# Side-chain changes in a minibinder against a Microbacterium dehydrogenase

The target is a dehydrogenase from Microbacterium, or possibly one domain of it.

Target sequence: MPGKKRGRKASDLEFRNTALTDALQTQDMAAVAFALRHGPTVAPLIRVGALDDPLDAGDVWTYRDPNTGDVALLLFSDAAHKPETLPPDVALQSPAWLRAFLTAHENEITTVFLDIAGPHPLQSSPTDLLAALEA

Starting binder sequence: SYTVNAPGGLTDEEMRRIEEIIREYARDHDREVEAEVTREAVVFEVESEEDARRLGEEIFEFIIRRGSFRRLQ

The two are predicted to dock like this:
Amino acid sequence: MPGKKRGRKASDLEFRNTALTDALQTQDMAAVAFALRHGPTVAPLIRVGALDDPLDAGDVWTYRDPNTGDVALLLFSDAAHKPETLPPDVALQSPAWLRAFLTAHENEITTVFLDIAGPHPLQSSPTDLLAALEA
Amino acid sequence: SYTVNAPGGLTDEEMRRIEEIIREYARDHDREVEAEVTREAVVFEVESEEDARRLGEEIFEFIIRRGSFRRLQ
Repeated sequence: MPGKKRGRKASDLEFRNTALTDALQTQDMAAVAFALRHGPTVAPLIRVGALDDPLDAGDVWTYRDPNTGDVALLLFSDAAHKPETLPPDVALQSPAWLRAFLTAHENEITTVFLDIAGPHPLQSSPTDLLAALEA
Repeated sequence: SYTVNAPGGLTDEEMRRIEEIIREYARDHDREVEAEVTREAVVFEVESEEDARRLGEEIFEFIIRRGSFRRLQ
């Protein structure tokens, strides 16, 4: 049953964390934390970083609520889960990036959503996500 | 079921407008849609995943257009 294997397409793995998708589907919070520590998350970008500048990671899109001024970070387990309404450019962000980003903006970001529109969303806080990432 | 979270919460007017969006979708596509609209989220059920995605996109677009983006590095 081996047959001819198709070569792995870059798009199949480039913008997804399957372990995170599976963890969200089962609502297994320990599995969510594990997937976040060991795999990437998909972040919509307003501006793609310059490829020749390792210090330029681009600008991440966040949502600012007009009534409260609160800022929400919207992340996805798979680029396919991102609503088309959001900007088309995305980045695969490492756990190290996520820790640094949440730490740097903890007094600005009030909530984080994973897969905000879909069958298996998760809402969390920067504090809870940082704790999950440090375990 | 399908959930669309509403960052920052919804006003009474926005909740009513979302209910109108859902009713118009159900009518225009000849679908049954069961929905609950709360200040924090819209939860709905439809038979097909295609309808869930389409209606979910309409609701999400309405919600996200209320606000603005904030550039963070």

All structures here are models, and whether a change strengthens, weakens or maintains binding is decided by calculation, not by measurement.

## The amino terminus and the second helix

The first design carries S1A. Binder Ser1 lies at the tip of the chain, where it only grazes target Pro119. Predicted affinity is lower, so the starting sequence remains the best design so far. Alanine grazes the same proline, while binder Tyr2 gains a hydrogen bond to the backbone of target Ala117 and binder Arg70 loses contact with target Val71. These small shifts do not explain the result.

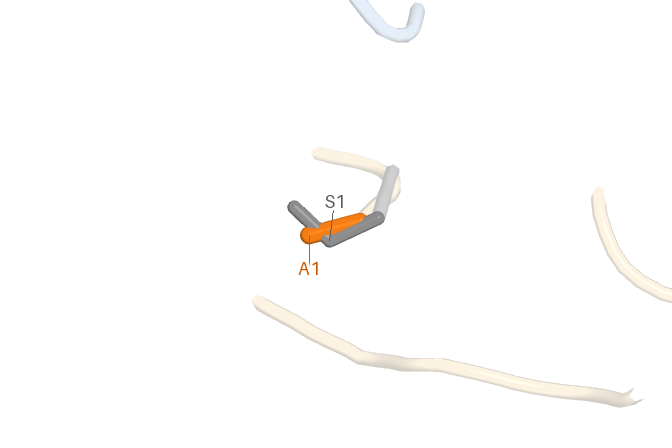
The site of S1A, with no target residue near enough to be drawn; close-ups show the old side chain in gray, the new one in orange and target residues in blue. Here and below, any dashes link polar atoms that lie close in one sampled model; the text counts only contacts that most of the models share.

E57M alters the binder's second helix, where Glu57 rests against Pro83 and Glu84 in a target loop and forms a hydrogen bond to the backbone of the latter. The calculation strongly disfavors the change, and it is dropped. Methionine retains only the Pro83 contact, and nearby, binder Phe60 and Ile64 lose touch with target Thr85 and Trp61, respectively. A carboxylate is a strong acceptor for a backbone NH and a thioether a poor one, so the glutamate probably holds the helix against this loop.

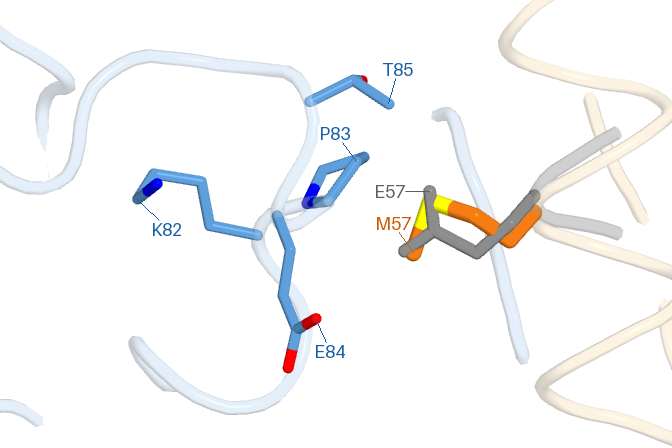
E57M beside target Lys82, Pro83, Glu84 and Thr85.

E57L replaces the same glutamate, with its hold on target Pro83 and Glu84, by a branched hydrocarbon. A large loss is predicted, and Glu57 stays. The binder cannot be placed reliably on the target, so there are no new contacts to interpret. Leucine's side chain has no way to form a hydrogen bond, which fits the explanation offered for methionine.

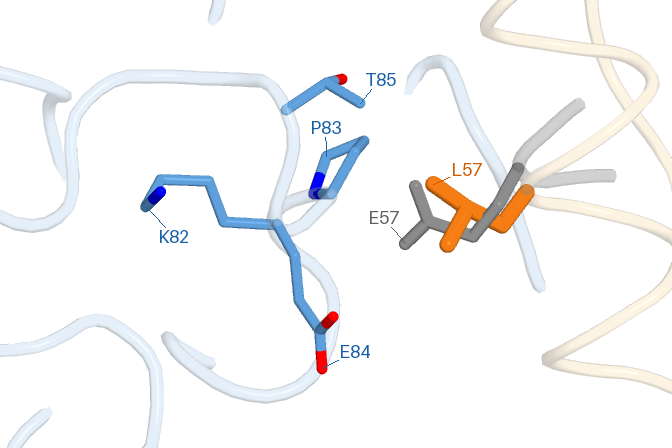
E57L with the target segment from Lys82 to Thr85.

## Nonpolar contacts and the adjoining loops

Binder Leu72, in the carboxy-terminal strand, is the site of L72G. Its backbone pairs with target Val60, and its side chain lies among target Thr62, Phe101, His105 and Ile109. This design is disfavored by the calculation and set aside. Glycine preserves the backbone pairing but gives up all the side-chain contacts. Strand pairing alone therefore seems insufficient here, and the largely nonpolar hollow beside the strand probably needs filling.

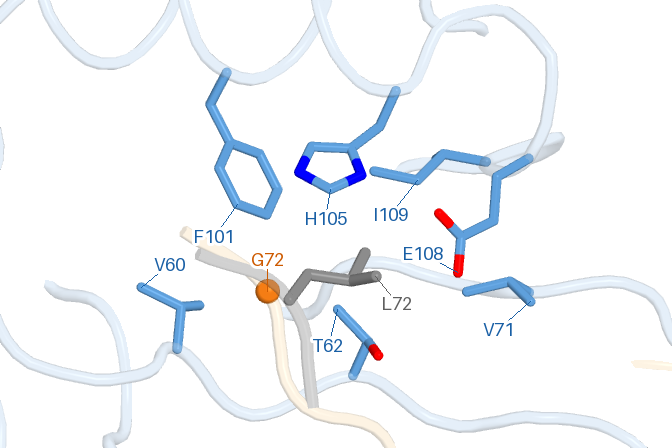
L72G among target Val60, Thr62, Phe101, His105 and Ile109.

F60T shortens binder Phe60, whose ring projects from the second helix to meet target Pro83, Thr85, Leu86, Ile116 and Ala117. Predicted affinity falls sharply, and the change is rejected. The modelling yields no dependable arrangement of the complex. The phenyl ring bridges separate target loops, and a small, partly polar threonine presumably cannot span that distance or cover the same hydrophobic surface.

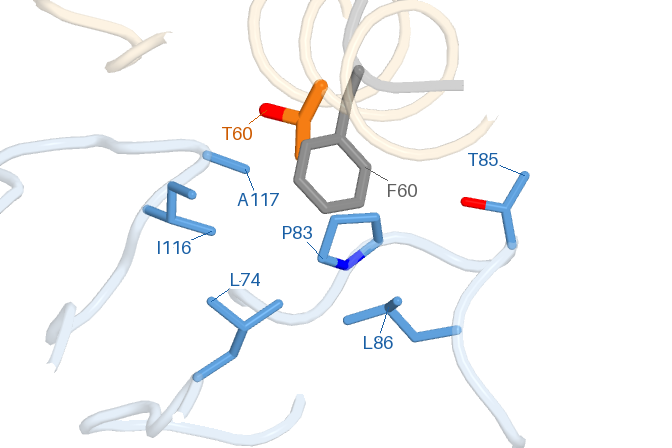
F60T with target Leu74, Pro83, Thr85, Leu86, Ile116 and Ala117.

E57R reverses the charge of the binder glutamate that contacts target Pro83 and bonds to the backbone of target Glu84. The result is a large predicted loss, leaving the starting sequence in place. Arginine does form a salt bridge with Glu84, but the backbone hydrogen bond and the Pro83 contact disappear, and binder Phe60 again parts from target Thr85. Pairing opposite charges apparently cannot substitute for an acceptor seated against the loop backbone.

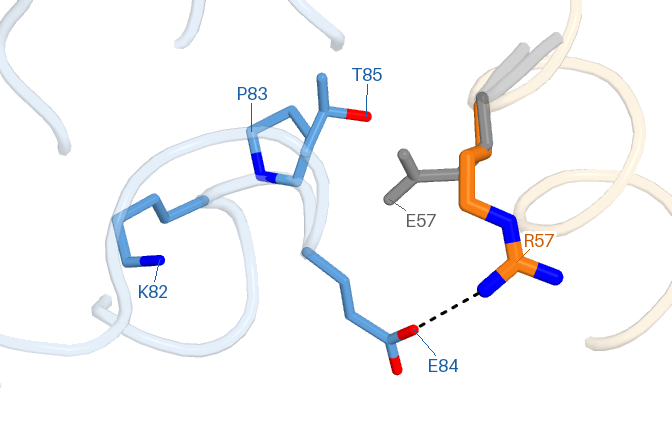
E57R next to target Lys82, Pro83, Glu84 and Thr85.

In the binder's first strand, Y2K replaces a tyrosine that lies over target Ala117 and Gly118. The calculation weighs heavily against this design, which is discarded. Lysine reaches only Gly118, and binder Asn5 and Arg66 lose, respectively, a contact with target Ile116 and a hydrogen bond to target Tyr63. A flexible, positively charged side chain may be a poor match for this uncharged loop, although the local contacts hardly account for so large an effect.

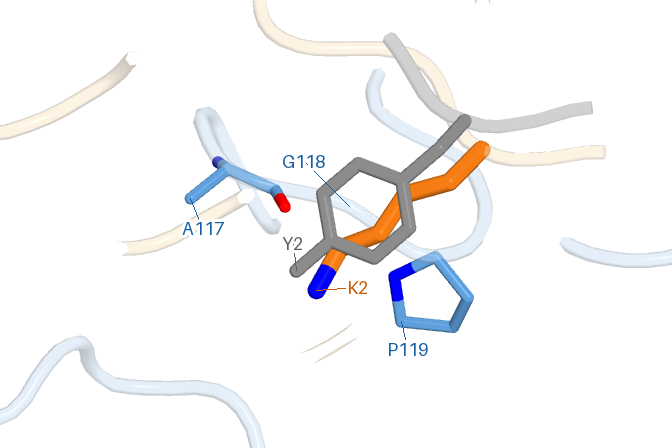
Y2K alongside target Ala117, Gly118 and Pro119.

I64L exchanges one isomer for another in the binder's second helix, where Ile64 sits against target Trp61 and Tyr63. Predicted affinity is much lower, so isoleucine is retained. Leucine keeps both aromatic partners and also reaches target Thr85 and Leu86, but binder Phe60 loses its own Thr85 contact and binder Asn5 loses its backbone bond to target Ile116. Moving the branch point outward may crowd the neighboring packing and shift the binder. Touching more of the target does not by itself make a better fit.

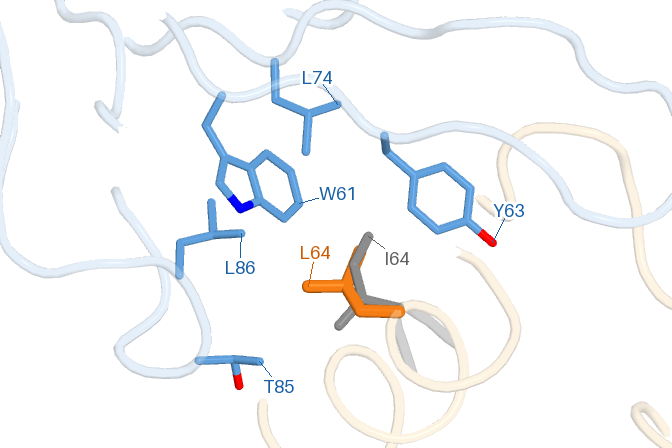
I64L amid target Trp61, Tyr63, Leu74, Thr85 and Leu86.

## The strands at either end of the binder

F69P falls in the binder's carboxy-terminal strand, where Phe69 contacts target Ile46 and Trp61. The change is favored by the calculation, and this becomes the best design so far, on which subsequent changes are made. Proline touches the same target residues, and binder Arg70 now also rests against target Thr62. The backbone bonds to the target come from the flanking binder residues, Ser68 and Arg70, so proline's lack of an NH need not interrupt the pairing. Its ring may instead hold the strand in a suitable shape while still offering a nonpolar surface.

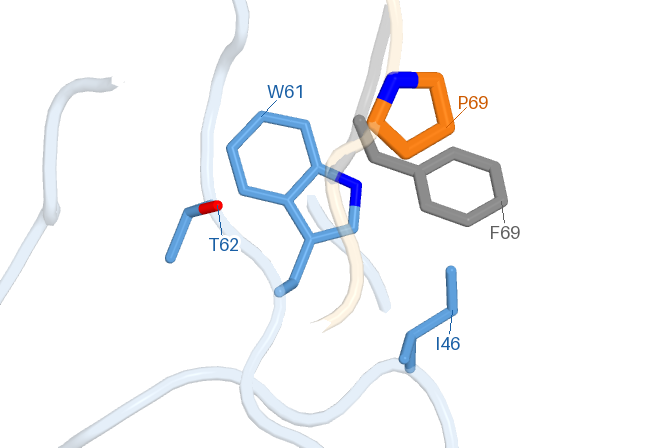
F69P with target Ile46, Trp61 and Thr62.

The next design carries T3L. Binder Thr3 makes a backbone hydrogen bond with target Gly118 and leans on target Pro121. A loss is predicted, and the F69P design stands. Leucine preserves both interactions, yet binder Tyr2 loses contact with target Ala117 and binder Asn5 loses its backbone bond to target Ile116. Threonine branches at the beta carbon and favors an extended backbone, so it may keep this strand better aligned than leucine does.

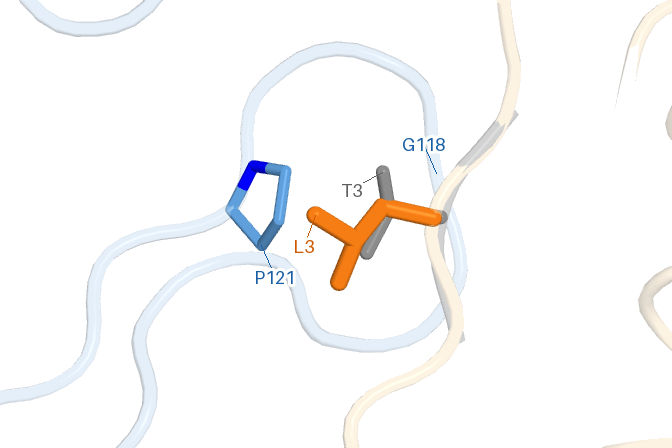
T3L beside target Gly118 and Pro121.

S1Q lengthens the binder's terminal serine, which is only in marginal contact with target Pro119. Predicted affinity is essentially unchanged, and the change is not adopted. Glutamine is just as peripheral, although binder Phe60 loses its contact with target Ala117. Serine and glutamine are both polar, unlike alanine, but the contacts give no clear reason why that should matter here.

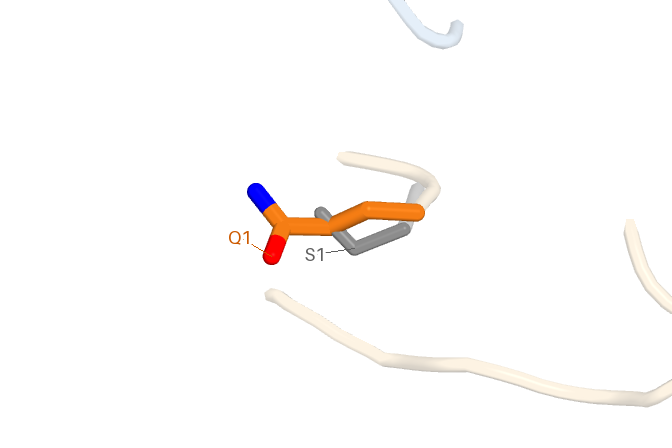
The site of S1Q, with no target residue close enough to be shown.

Y2R replaces binder Tyr2, which in the best design so far covers target Ala117, Gly118 and Pro119. The calculation disfavors it, and tyrosine is kept. Arginine touches Gly118 and Pro119 and donates a hydrogen bond to the Ala117 backbone. Further along the strand, however, binder Thr3 loses its bond to target Gly118 and its contact with target Pro121, and binder Asn5 loses its bond to target Ile116. As with lysine, a long cationic side chain seems to unsettle the strand.

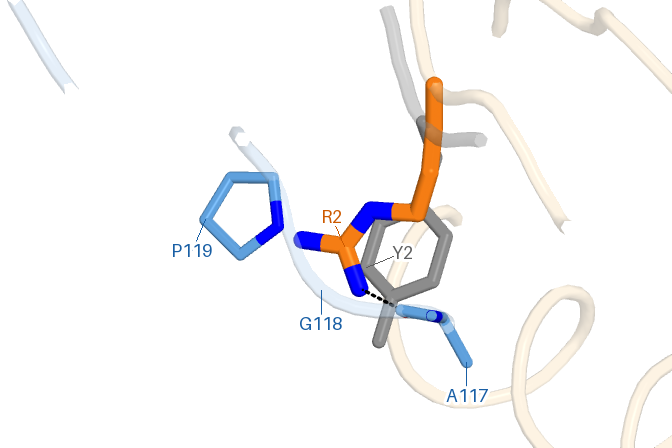
Y2R against target Ala117, Gly118 and Pro119.

L72S puts a small hydroxyl-bearing residue in place of the binder leucine enclosed by target Thr62, Phe101, His105 and Ile109. Predicted affinity drops, and the design goes no further. Serine maintains the backbone bond to target Val60, but of the surrounding side chains it reaches only Phe101. Like glycine, it probably leaves too much of the hollow empty.

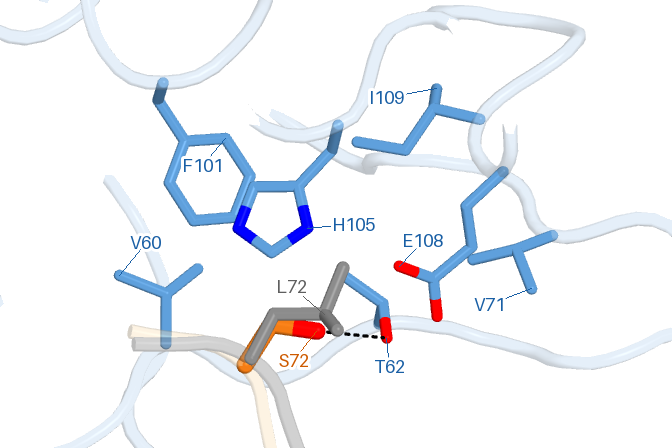
L72S surrounded by target Val60, Thr62, Phe101, His105 and Ile109.

## The helix face and the hollow at target Phe101

E57A trims binder Glu57 to a methyl group. In the best design so far, this glutamate contacts target Pro83 and Glu84 and forms hydrogen bonds to the backbone of Glu84 and to both backbone and side chain of target Thr85. The predicted loss is large, and the change is abandoned. Alanine merely brushes Pro83, and binder Phe60 loses its Thr85 contact. Because a small residue fares as poorly as the larger ones, the missing carboxylate is a likelier common cause than crowding.

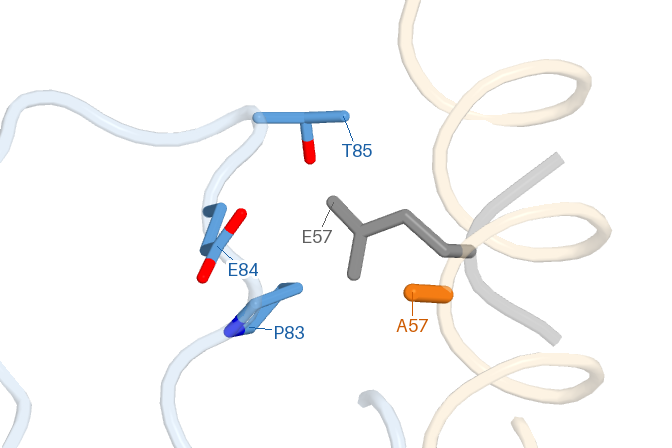
E57A near target Pro83, Glu84 and Thr85.

F60D introduces an acid where the binder's phenyl ring meets target Pro83, Thr85, Leu86, Ile116 and Ala117. It is strongly disfavored by the calculation, so Phe60 remains. As with threonine, no trustworthy model of the complex emerges. Aspartate is presumably too short to bridge the loops, and burying its charge among nonpolar groups would add a desolvation cost.

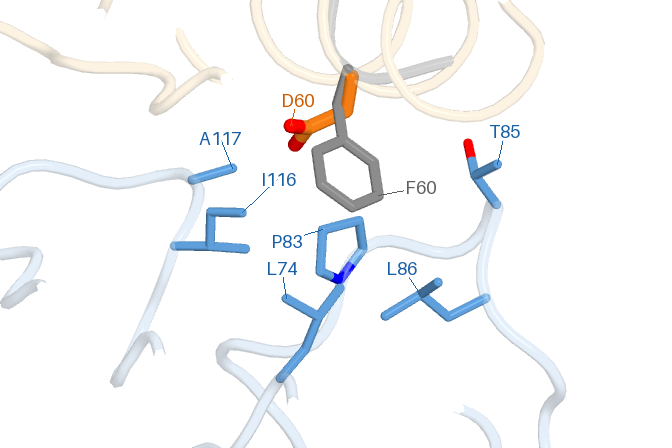
The F60D variant laid onto the earlier design's pose, with target Leu74, Pro83, Thr85, Leu86, Ile116 and Ala117.

L72H offers a polar ring to the site that binder Leu72 occupies among target Thr62, Phe101, His105 and Ile109. Predicted affinity is lower, and leucine is again retained. Histidine makes no consistent contact with the target, and the adjacent binder Gln73 loses its backbone hydrogen bond to target His105. Together with glycine and serine, this suggests that bulk is not enough, and that the site prefers a nonpolar side chain of suitable shape.

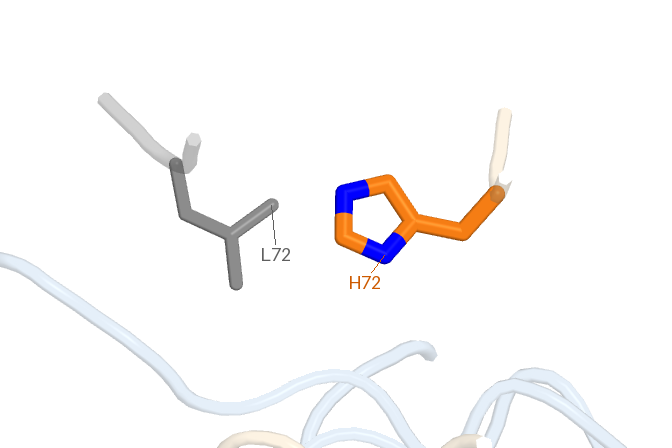
L72H with the old binder laid onto the new pose, where no target residue is near enough to be drawn.

## The first strand and the helix rim

N5L changes binder Asn5, which pairs through its backbone with target Ile116 and contacts both that residue and target Phe113. A gain is predicted, and N5L joins F69P in the best design so far. Leucine keeps the backbone bond and lies against target Phe113 and Pro121, while binder Phe60 exchanges its contact with target Ala117 for one with target Leu74. A hydrocarbon probably suits the phenylalanine and proline rings better than an amide, which must shed water to sit there.

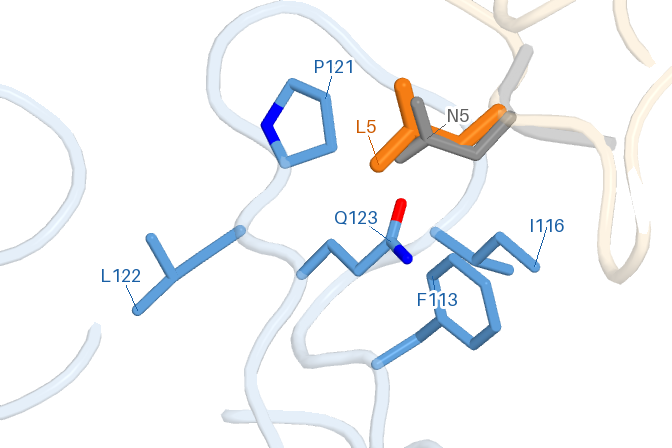
N5L with target Phe113, Ile116, Pro121, Leu122 and Gln123.

E61L removes a charge from the binder's second helix, at a glutamate whose only partner is target Thr85. The calculation finds little difference, and the change is not carried forward. Leucine touches the same threonine. Unlike binder Glu57, this glutamate makes no hydrogen bond to the target, which may be why it can be exchanged.

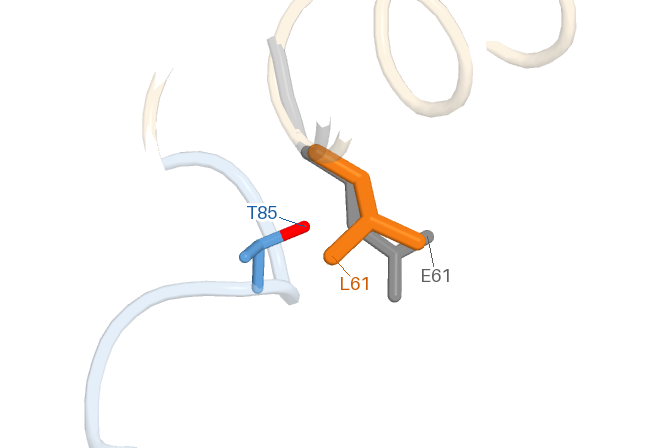
E61L beside target Thr85.

Y2V substitutes a small, branched residue for the binder tyrosine lying over target Ala117 and Gly118. Predicted affinity holds about level, so the best design so far is unchanged. Valine contacts only Gly118, and the rest of the interface is preserved. Neither the aromatic ring nor its Ala117 contact therefore seems essential. The predicted losses with lysine and arginine more plausibly reflect charge or flexibility, though those were tested in earlier versions of the binder.

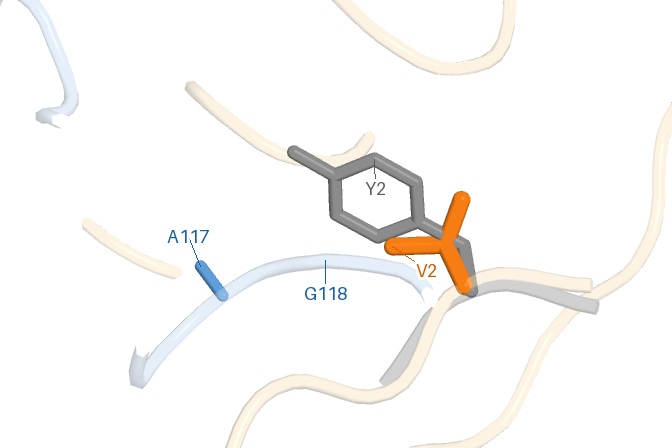
Y2V next to target Ala117 and Gly118.

## What the target asks of a binder

The best design overall carries N5L/F69P and is strongly favored over the starting sequence by the calculation, with a confidently predicted interface.

Final binder sequence: SYTVLAPGGLTDEEMRRIEEIIREYARDHDREVEAEVTREAVVFEVESEEDARRLGEEIFEFIIRRGSPRRLQ

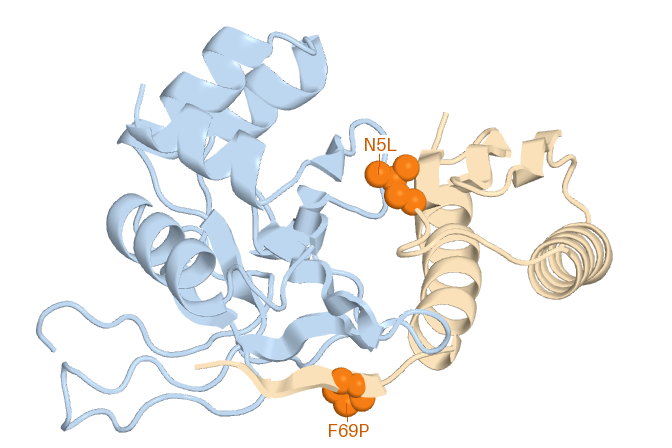
The whole final complex, with the target in pale blue, the binder in pale orange and the side chains that differ from the start as orange spheres.

The predictions favor a binder that pairs a strand with each of two target segments and sets a helix against the surface between them. Binder residues 3 and 5 bond to the backbone of target Gly118 and Ile116, and binder residues 68, 70 and 72 to that of target Arg64, Thr62 and Val60. Along the first strand, threonine is preferred to leucine at position 3, and a nonpolar leucine at position 5 suits target Phe113 and Pro121. Along the other, proline is preferred to phenylalanine at position 69, next to target Trp61, and leucine at position 72 fills the hollow by target Phe101. Binder Arg70 and Arg71 form modelled salt bridges with target Glu108 and Asp59, but neither was varied.

The helix is the most sensitive region in these calculations. They favor a carboxylate at binder position 57 for hydrogen bonding to target Glu84 and Thr85, a large hydrophobic ring at position 60 between the target loops, and isoleucine specifically at position 64 against target Trp61 and Tyr63.

There is more freedom at the binder's margins, where glutamine at position 1, valine at position 2 and leucine at position 61 are predicted to be tolerated. The predictions argue against replacing Glu57, placing small or polar residues at positions 60 and 72, putting a positive charge at position 2 and, for unclear reasons, using alanine at position 1. They also caution against adding a local contact at the expense of the backbone pairing that holds the strands in place.